An antibody on a sugar-responsive regulator: reading an interface one change at a time

Let's begin with the surface the antibody covers. The target is TrmB, a sugar-specific transcriptional regulator from the archaeon Haloarchaeobius, possibly just one domain of it. The covered surface combines a helix, the loop that follows it, a strand pair and a stretch near the start of the chain. It is notably acidic, with small polar residues and a few greasy patches between the charges.

The target sequence is: MSTQRAVLRQTTEPIPAELTSPTAKLIYLYLDTTGQSTVDEMQQSLDIPKLALFSVLGSLTDTGLVECDGDCYAAS

The antibody is a paired heavy-chain and light-chain variable region, and this is the starting template: VH: DVQLVESGGGLVQPGGSRKLSCSASGFTISDYLMHWVRQAPEKGLEWVAYIARRRGNTYYADTVKGRFTISRDDPKNTLFLQMTSLRSEDTAMYYCVRPLGDDIDQVQYFWGQGTTLTVSS VL: DIVMTQATSSVPVTPGESVSISCRSSKSLDPDDGRGSLYWFLQRPGQSPQLLIYRFSNRASGVPDRFSGSGSGTAFTLTISRLEAEDVGVYYCMQRYGNTSTFGAGTKLELK

This is the structural model for those sequences.
């Protein structure tokens, strides 16, 4: 049993002030809520094209708001 | 204003140990990704390690794995680099670095002034 | 770790000319992959490094538009148009893949 259902986390912390676009906020919140996700899972769940996902995830990873482990991304 | 001040360098014998510190001001260190980067005399830059924000997962360059440990003391707003089994090739200026500015769309790197470690007999 | 190669260690330059600096990676770094990133830094004499380009082609805040980054896969270029005297120093490429990074050895621009 390697697949876990996303666990809703109590998110009392504000979204980082550095995130100004709605798309970046959505992706960050999605990862923070689900724990981790692949690009394919995010595309399916959020209905965001892969090119846009890679662009935003690249920015989030470069700045340390997201970590990348293999094919998965997680909010830091 | 963001400010990073490194300390703890100096002369160390090969095989010795040393702990570098980086005192952060103007921001809460645990909210940001932090790096150590070094530059040997008359040589280029070398990334050493980073610590992720909050939970603080750590990652290392192959050249220092198993010998160096990056950490932070959140109440003191301070980043550390614990170094062991030091070698002459670890001689360098060590910088702490914060790669995120105030806006994700305008990436910015904040560097300290550096602290010099010399590993010599 | 991914090796970053800057084959040219020094380039003599004249203000006003256009100059290109090359960087190659031992592993493909593609913007469409999402896991990799490519940066350019300038270190002027006696100063800390300054970020010029992040994520392949984006200029950092305050960097003049005469600096541009290009390339994908394993070959990357920083181009400086209408070079100014203040642009001399050592230029480094750096990659990030996943959660680790490596720098190139640097390319020094120096006035003829």

Residues are numbered sequentially along each chain. The heavy chain covers E13, E18, T63, L65 and E67 of the target. At the start, heavy-chain R54 forms a salt bridge with E13, R53 hydrogen-bonds to Y28 and to the backbone of S76, and I104 pairs backbone to backbone with E18. The light chain covers the helix end and the second strand: its R96 forms a salt bridge with D62, its R35 another with D71, and S37 and Y39 both hydrogen-bond to D62.

Everything said here about structure or binding comes from computer prediction, not from a bench experiment. In each round we make a change to the template, and a variant that is predicted to bind better becomes the new template.

Round 1 is heavy-chain V107I + light-chain G98E, and predicted binding is improved, so both changes enter the template. Heavy-chain 107, in CDR-H3, only grazes T63 before and after. Light-chain 98, in CDR-L3, is different. Glycine has no side chain and makes only slight contact with T61 and C68. Glutamate packs against C68 and hydrogen-bonds to the backbone of G70, though it also sits near D69, a like charge. The new contacts may outweigh that repulsion, but the two changes were made together, so neither can claim the credit.

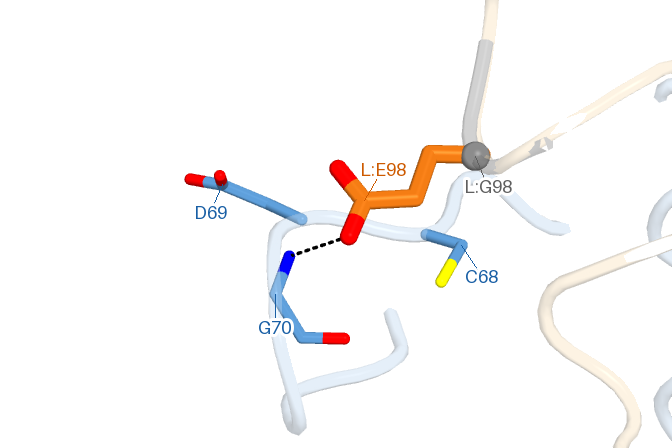
Light-chain G98E beside target residues C68, D69 and G70, with the old side chain in gray, the new one in orange and the target in blue. The close-ups each come from a single predicted structure, whose polar contacts are dashed; the discussion ignores those that don't recur across predictions.

Round 2 stays in CDR-L3 with light-chain N99Q. Predicted affinity increases, and glutamine joins the template. Asparagine hydrogen-bonds to the backbone of C68. Glutamine keeps that bond and also packs against E67. A plausible reading is that the longer side chain reaches more of the strand while keeping the same amide chemistry.

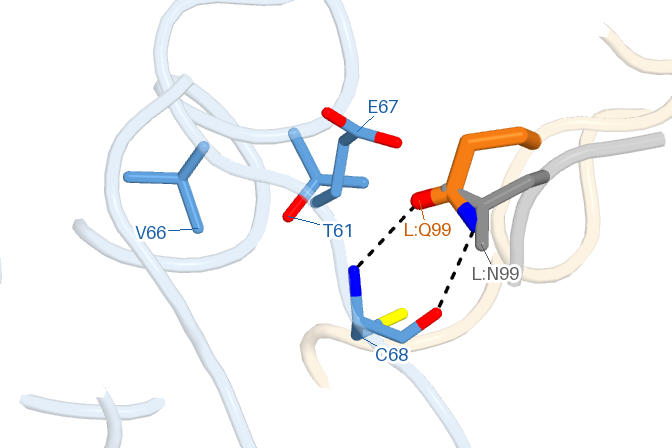
Light-chain N99Q, shown with target residues T61, E67 and C68.

Round 3 moves to the heavy chain with R54I + D102E, and the pair is predicted to be strongly harmful. The template stays as it was. In CDR-H2, R54 holds E13 through a salt bridge, while isoleucine has only a faint contact with S76. In CDR-H3, position 102 lies at the edge of the contact near E18, with either acid. The loss of a positive charge facing E13 probably contributes, but the pairing leaves the blame unassigned. The hydrogen bond from heavy-chain Y32 to E18 also disappears from the model.

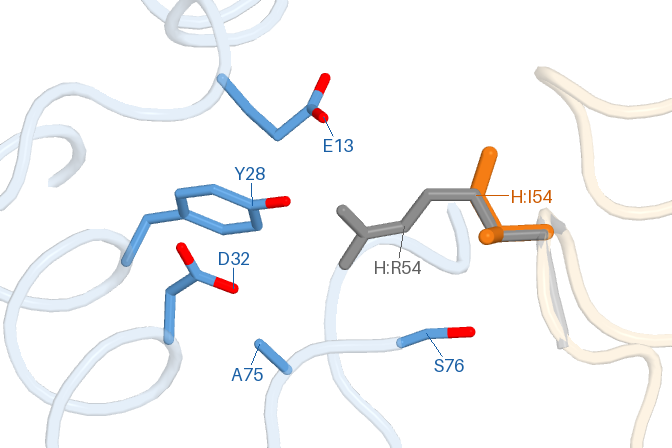
Heavy-chain R54I, shown with target residues E13, Y28 and S76.

Round 4 is heavy-chain L33F, in CDR-H1. The modelled interaction gets much weaker, and leucine stays. Leucine packs against T63 and G64. Phenylalanine touches both and adds D62, so the direct contacts look no poorer. Elsewhere, though, Y32 and L100 lose their contacts with E18, and D103 loses its hydrogen bond to T20. Perhaps the bulkier ring disturbs its neighbors in a tight spot.

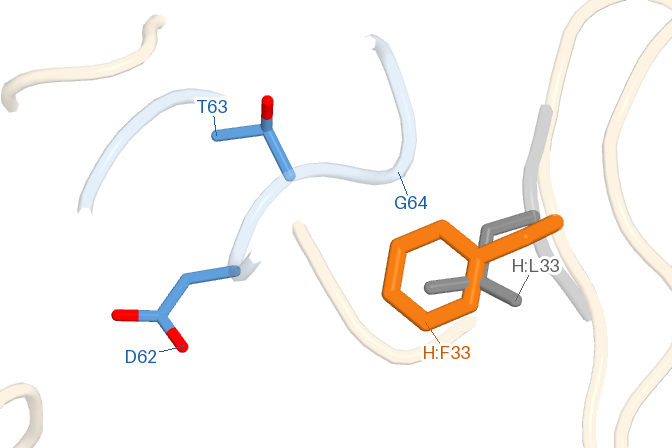
Heavy-chain L33F, shown with target residues D62, T63 and G64.

Round 5 is light-chain S37N, in CDR-L1, and predicted affinity decreases sharply. The template is unchanged. On paper, the swap looks generous: serine hydrogen-bonds to D62, while asparagine keeps that bond and adds one to the backbone of G58. Yet the packing of light-chain R96 on D62 and of Q99 on E67 is lost. The local contacts don't explain so large a drop; the greater size of asparagine is one possible cause.

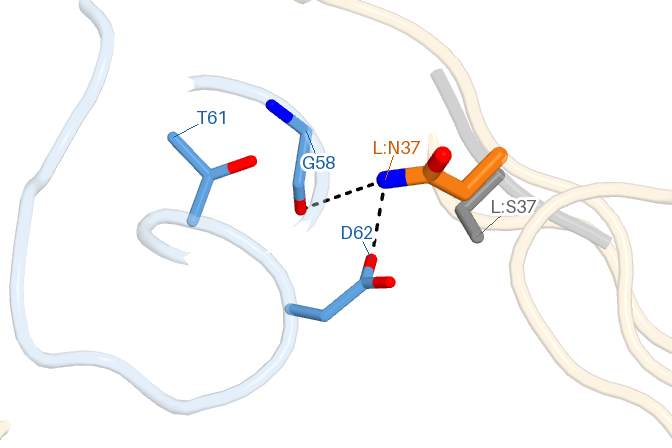
Light-chain S37N, shown with target residues G58, T61 and D62.

Round 6 tries light-chain Y39T, also in CDR-L1. Predicted binding is essentially unchanged, so the template keeps tyrosine. Tyrosine hydrogen-bonds to D62; the shorter threonine has no lasting contact with the target. The model also loses the heavy-chain R54 salt bridge with E13, while the backbone of light-chain G34 gains a hydrogen bond to Y73. Since D62 is still held by other light-chain residues, the tyrosine contact may be partly redundant.

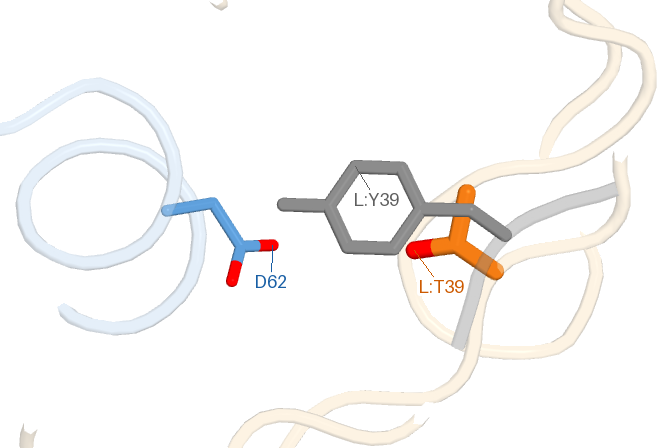
Light-chain Y39T, shown with target residue D62.

Round 7 is light-chain R55I + E98N, and the pair is predicted to be harmful. Neither change is kept. In CDR-L2, R55 hydrogen-bonds to S59 and packs against it; isoleucine still packs there and touches D62, but cannot make a side-chain hydrogen bond. In CDR-L3, asparagine keeps the packing on C68 but loses the hydrogen bond to the backbone of G70, along with the like charge near D69. Lost polar contacts are a reasonable suspect, though the pair can't tell us which position matters more.

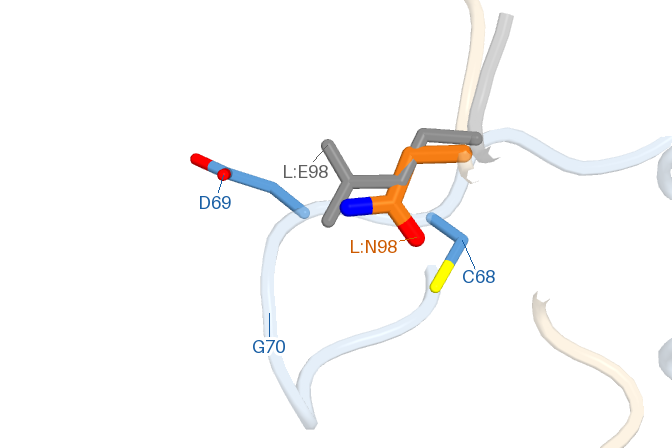
Light-chain E98N, shown with target residues C68, D69 and G70.

Round 8 is light-chain R96Y, in CDR-L3. This one is predicted to be severely harmful, and arginine remains. R96 packs against T61 and D62 and forms a salt bridge with D62. With tyrosine, the model gives no reliable placement for the side chain, so there are no new contacts to interpret. What we can say is that tyrosine lacks the positive charge that pairs with D62, which fits the fall.

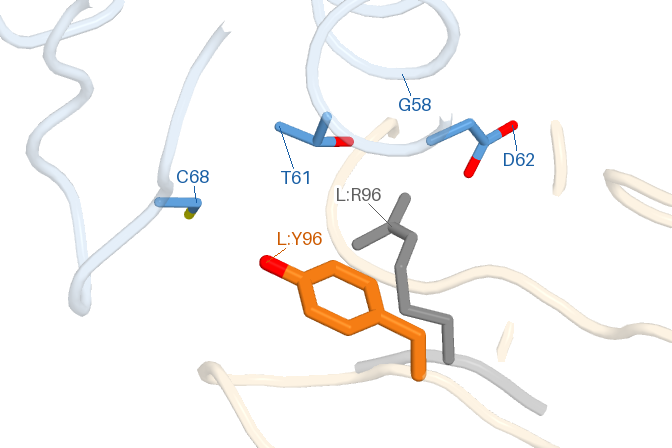
Light-chain R96Y, shown with target residues G58, T61, D62 and C68.

Round 9 is heavy-chain Y32K + light-chain Y39H, and together they are predicted to be harmless, with no real gain. The template stands. In CDR-H1, Y32 hydrogen-bonds to E18 and packs against it; lysine replaces this with a salt bridge. In CDR-L1, histidine keeps the hydrogen bond to D62. Both new residues can still satisfy an acidic partner, which may be why so little changes, although opposing effects within the pair could also cancel.

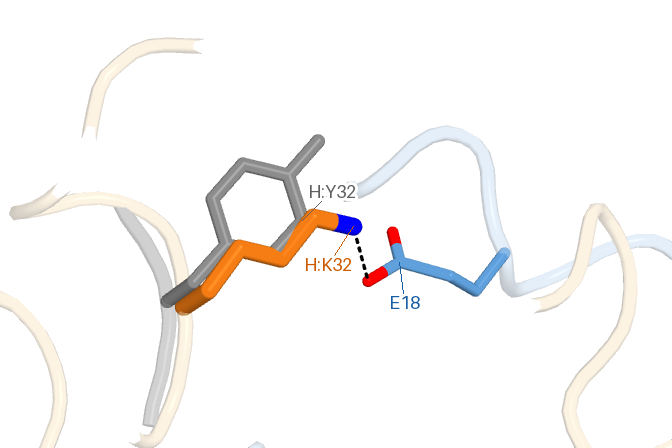
Heavy-chain Y32K, shown with target residue E18.

Round 10 is heavy-chain R54L + I104W, and predicted binding is reduced. The template carries on without them. Leucine at 54, like isoleucine before it, gives up the salt bridge with E13 and only brushes S76. In CDR-H3, tryptophan still packs against E18, L19 and T63 and adds S59, but the backbone pairing with E18 is gone, as is the packing on L60. Losing the charge opposite E13 may again be part of the cost, but the tryptophan could be responsible too.

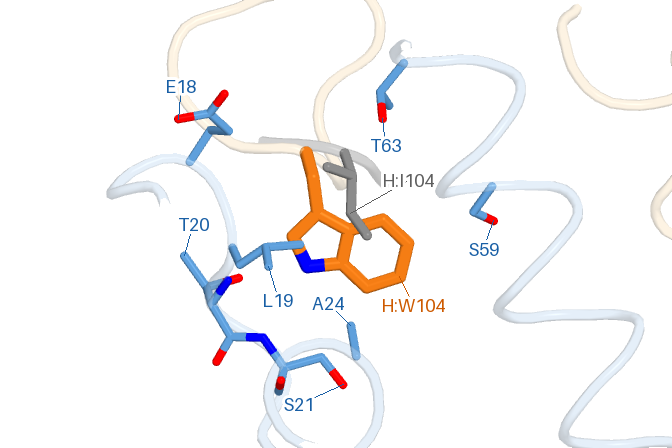
Heavy-chain I104W, shown with target residues E18, L19, S59 and T63.

Round 11 is heavy-chain D103L, in CDR-H3. Predicted affinity barely moves, and aspartate stays. Aspartate hydrogen-bonds to T20; leucine packs against S59 and T63 instead. Several neighbors shift as well: Y32 and L100 lose their contacts with E18, while I104 gains packing on T20. One polar contact is exchanged for greasy ones, and the two may roughly balance.

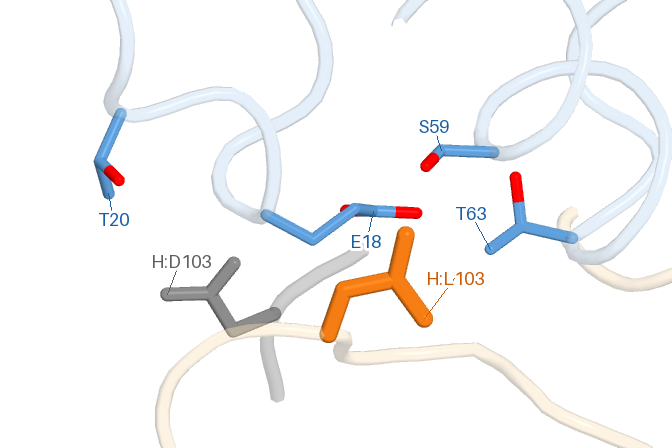
Heavy-chain D103L, shown with target residues E18, T20, S59 and T63.

Round 12 is heavy-chain R53I, in CDR-H2. The modelled interaction gets far weaker, so arginine is retained. R53 packs against L65 and S76 and hydrogen-bonds to Y28 and to the backbone of S76. Isoleucine keeps the packing but has no way to make those side-chain hydrogen bonds. Their loss is the likeliest reason, even though light-chain R55 picks up a salt bridge with D62 in this model.

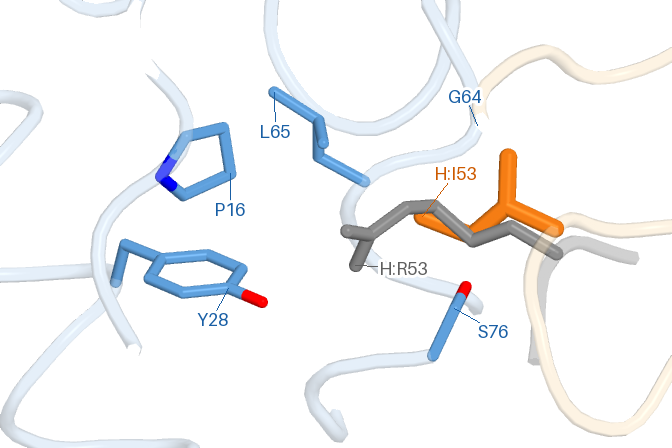
Heavy-chain R53I, shown with target residues Y28, L65 and S76.

Round 13 returns to CDR-L1 with light-chain S37R, and a large drop in affinity is predicted. Serine stays. Its hydrogen bond to D62 is replaced by an arginine whose position the model can't settle. A positive charge near D62 might sound attractive, but arginine is much larger than serine, and size fits the poor result here as it does for asparagine.

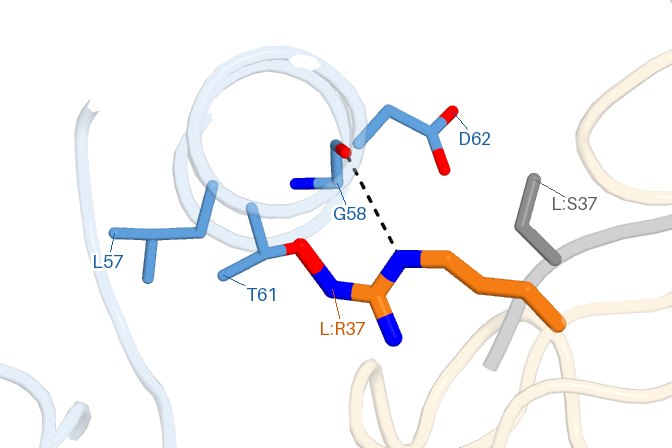
Light-chain S37R, shown with target residues L57, G58, T61 and D62.

Round 14 tests light-chain E98R on its own, in CDR-L3, and it is predicted to be harmful. Glutamate is kept. Arginine still packs against C68, still hydrogen-bonds to the backbone of G70, and no longer sets a like charge beside D69. By simple charge counting it should do well. The contacts at this position don't explain the loss; elsewhere, light-chain R35 loses packing on G70 and heavy-chain D103 loses its bond to T20.

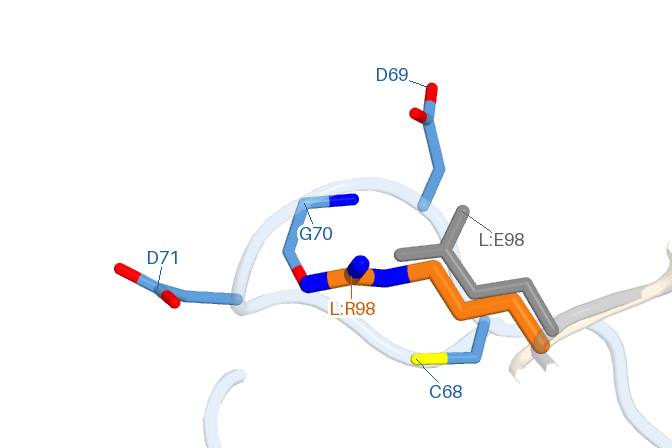
Light-chain E98R, shown with target residues C68, D69 and G70.

Round 15 is heavy-chain L100S + light-chain G34P, and predicted binding is improved, so both changes enter the template. In CDR-H3, serine keeps the packing on T63 but gives up the leucine's packing on E18. In CDR-L1, glycine touches its surroundings only lightly, whereas proline packs against F54, L57 and Y73. That added nonpolar contact is a sensible candidate for the gain, but the two changes arrived together and can't be separated.

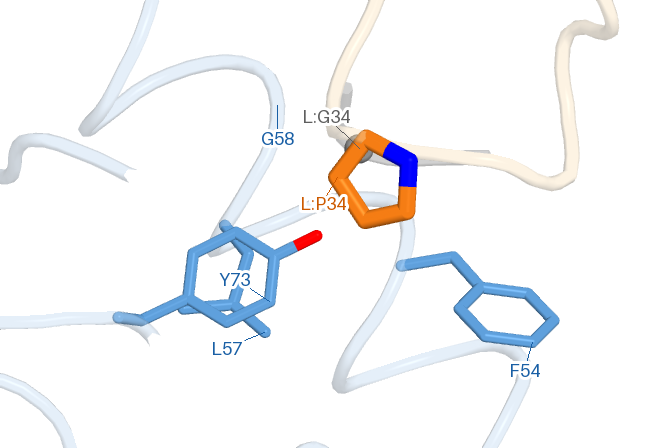
Light-chain G34P, shown with target residues F54, L57, G58 and Y73.

That design is the overall best, and its predicted binding is far better than the starting antibody's. It carries heavy-chain L100S + V107I and light-chain G34P + G98E + N99Q: VH: DVQLVESGGGLVQPGGSRKLSCSASGFTISDYLMHWVRQAPEKGLEWVAYIARRRGNTYYADTVKGRFTISRDDPKNTLFLQMTSLRSEDTAMYYCVRPSGDDIDQIQYFWGQGTTLTVSS VL: DIVMTQATSSVPVTPGESVSISCRSSKSLDPDDPRGSLYWFLQRPGQSPQLLIYRFSNRASGVPDRFSGSGSGTAFTLTISRLEAEDVGVYYCMQRYEQTSTFGAGTKLELK

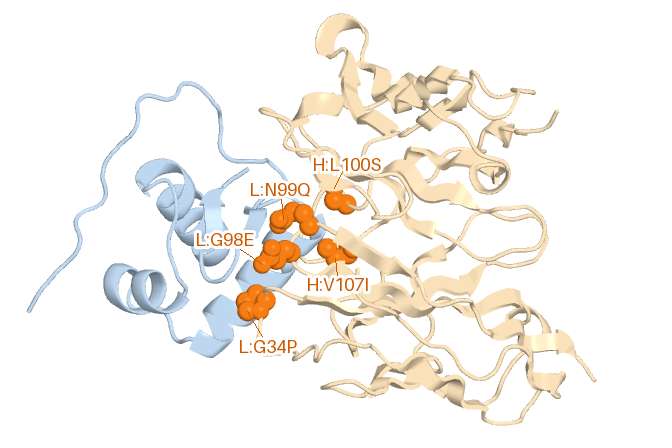
The whole final complex, with the target in pale blue, the antibody in pale orange and the side chains that differ from the start as orange spheres.

So what does this target want from a binder? The predictions favor arginine where it can meet the polar and acidic surface. Heavy-chain R53, reaching Y28 and S76, and light-chain R96, paired with D62, are the clearest cases, since each was replaced alone at a large predicted cost. Heavy-chain R54, facing E13, is probably worth keeping: both greasy replacements did worse, though always with a partner change, and round 6 lost that salt bridge in the model without a penalty.

Small or compact side chains are favored at two positions. Light-chain 37, beside D62, prefers serine to asparagine or arginine, and heavy-chain 33, against T63 and G64, prefers leucine to phenylalanine. Along the strand, glutamine suits light-chain 99, where it reaches E67 and the backbone of C68. Glutamate is the best choice seen at light-chain 98, with the caution that its charge near D69 isn't obviously ideal and its arrival was never tested alone. Proline at light-chain 34, against F54, L57 and Y73, is promising on the same terms.

Other places look more forgiving. Light-chain 39 tolerates threonine, and heavy-chain 103 tolerates leucine. Heavy-chain 32 may accept lysine opposite E18, though only a paired change supports that.

What the predictions advise against is trading the key arginines for greasy or aromatic residues, enlarging the tight positions, or judging a change by its own contacts alone. Asparagine at light-chain 37 gained a hydrogen bond and still fared far worse.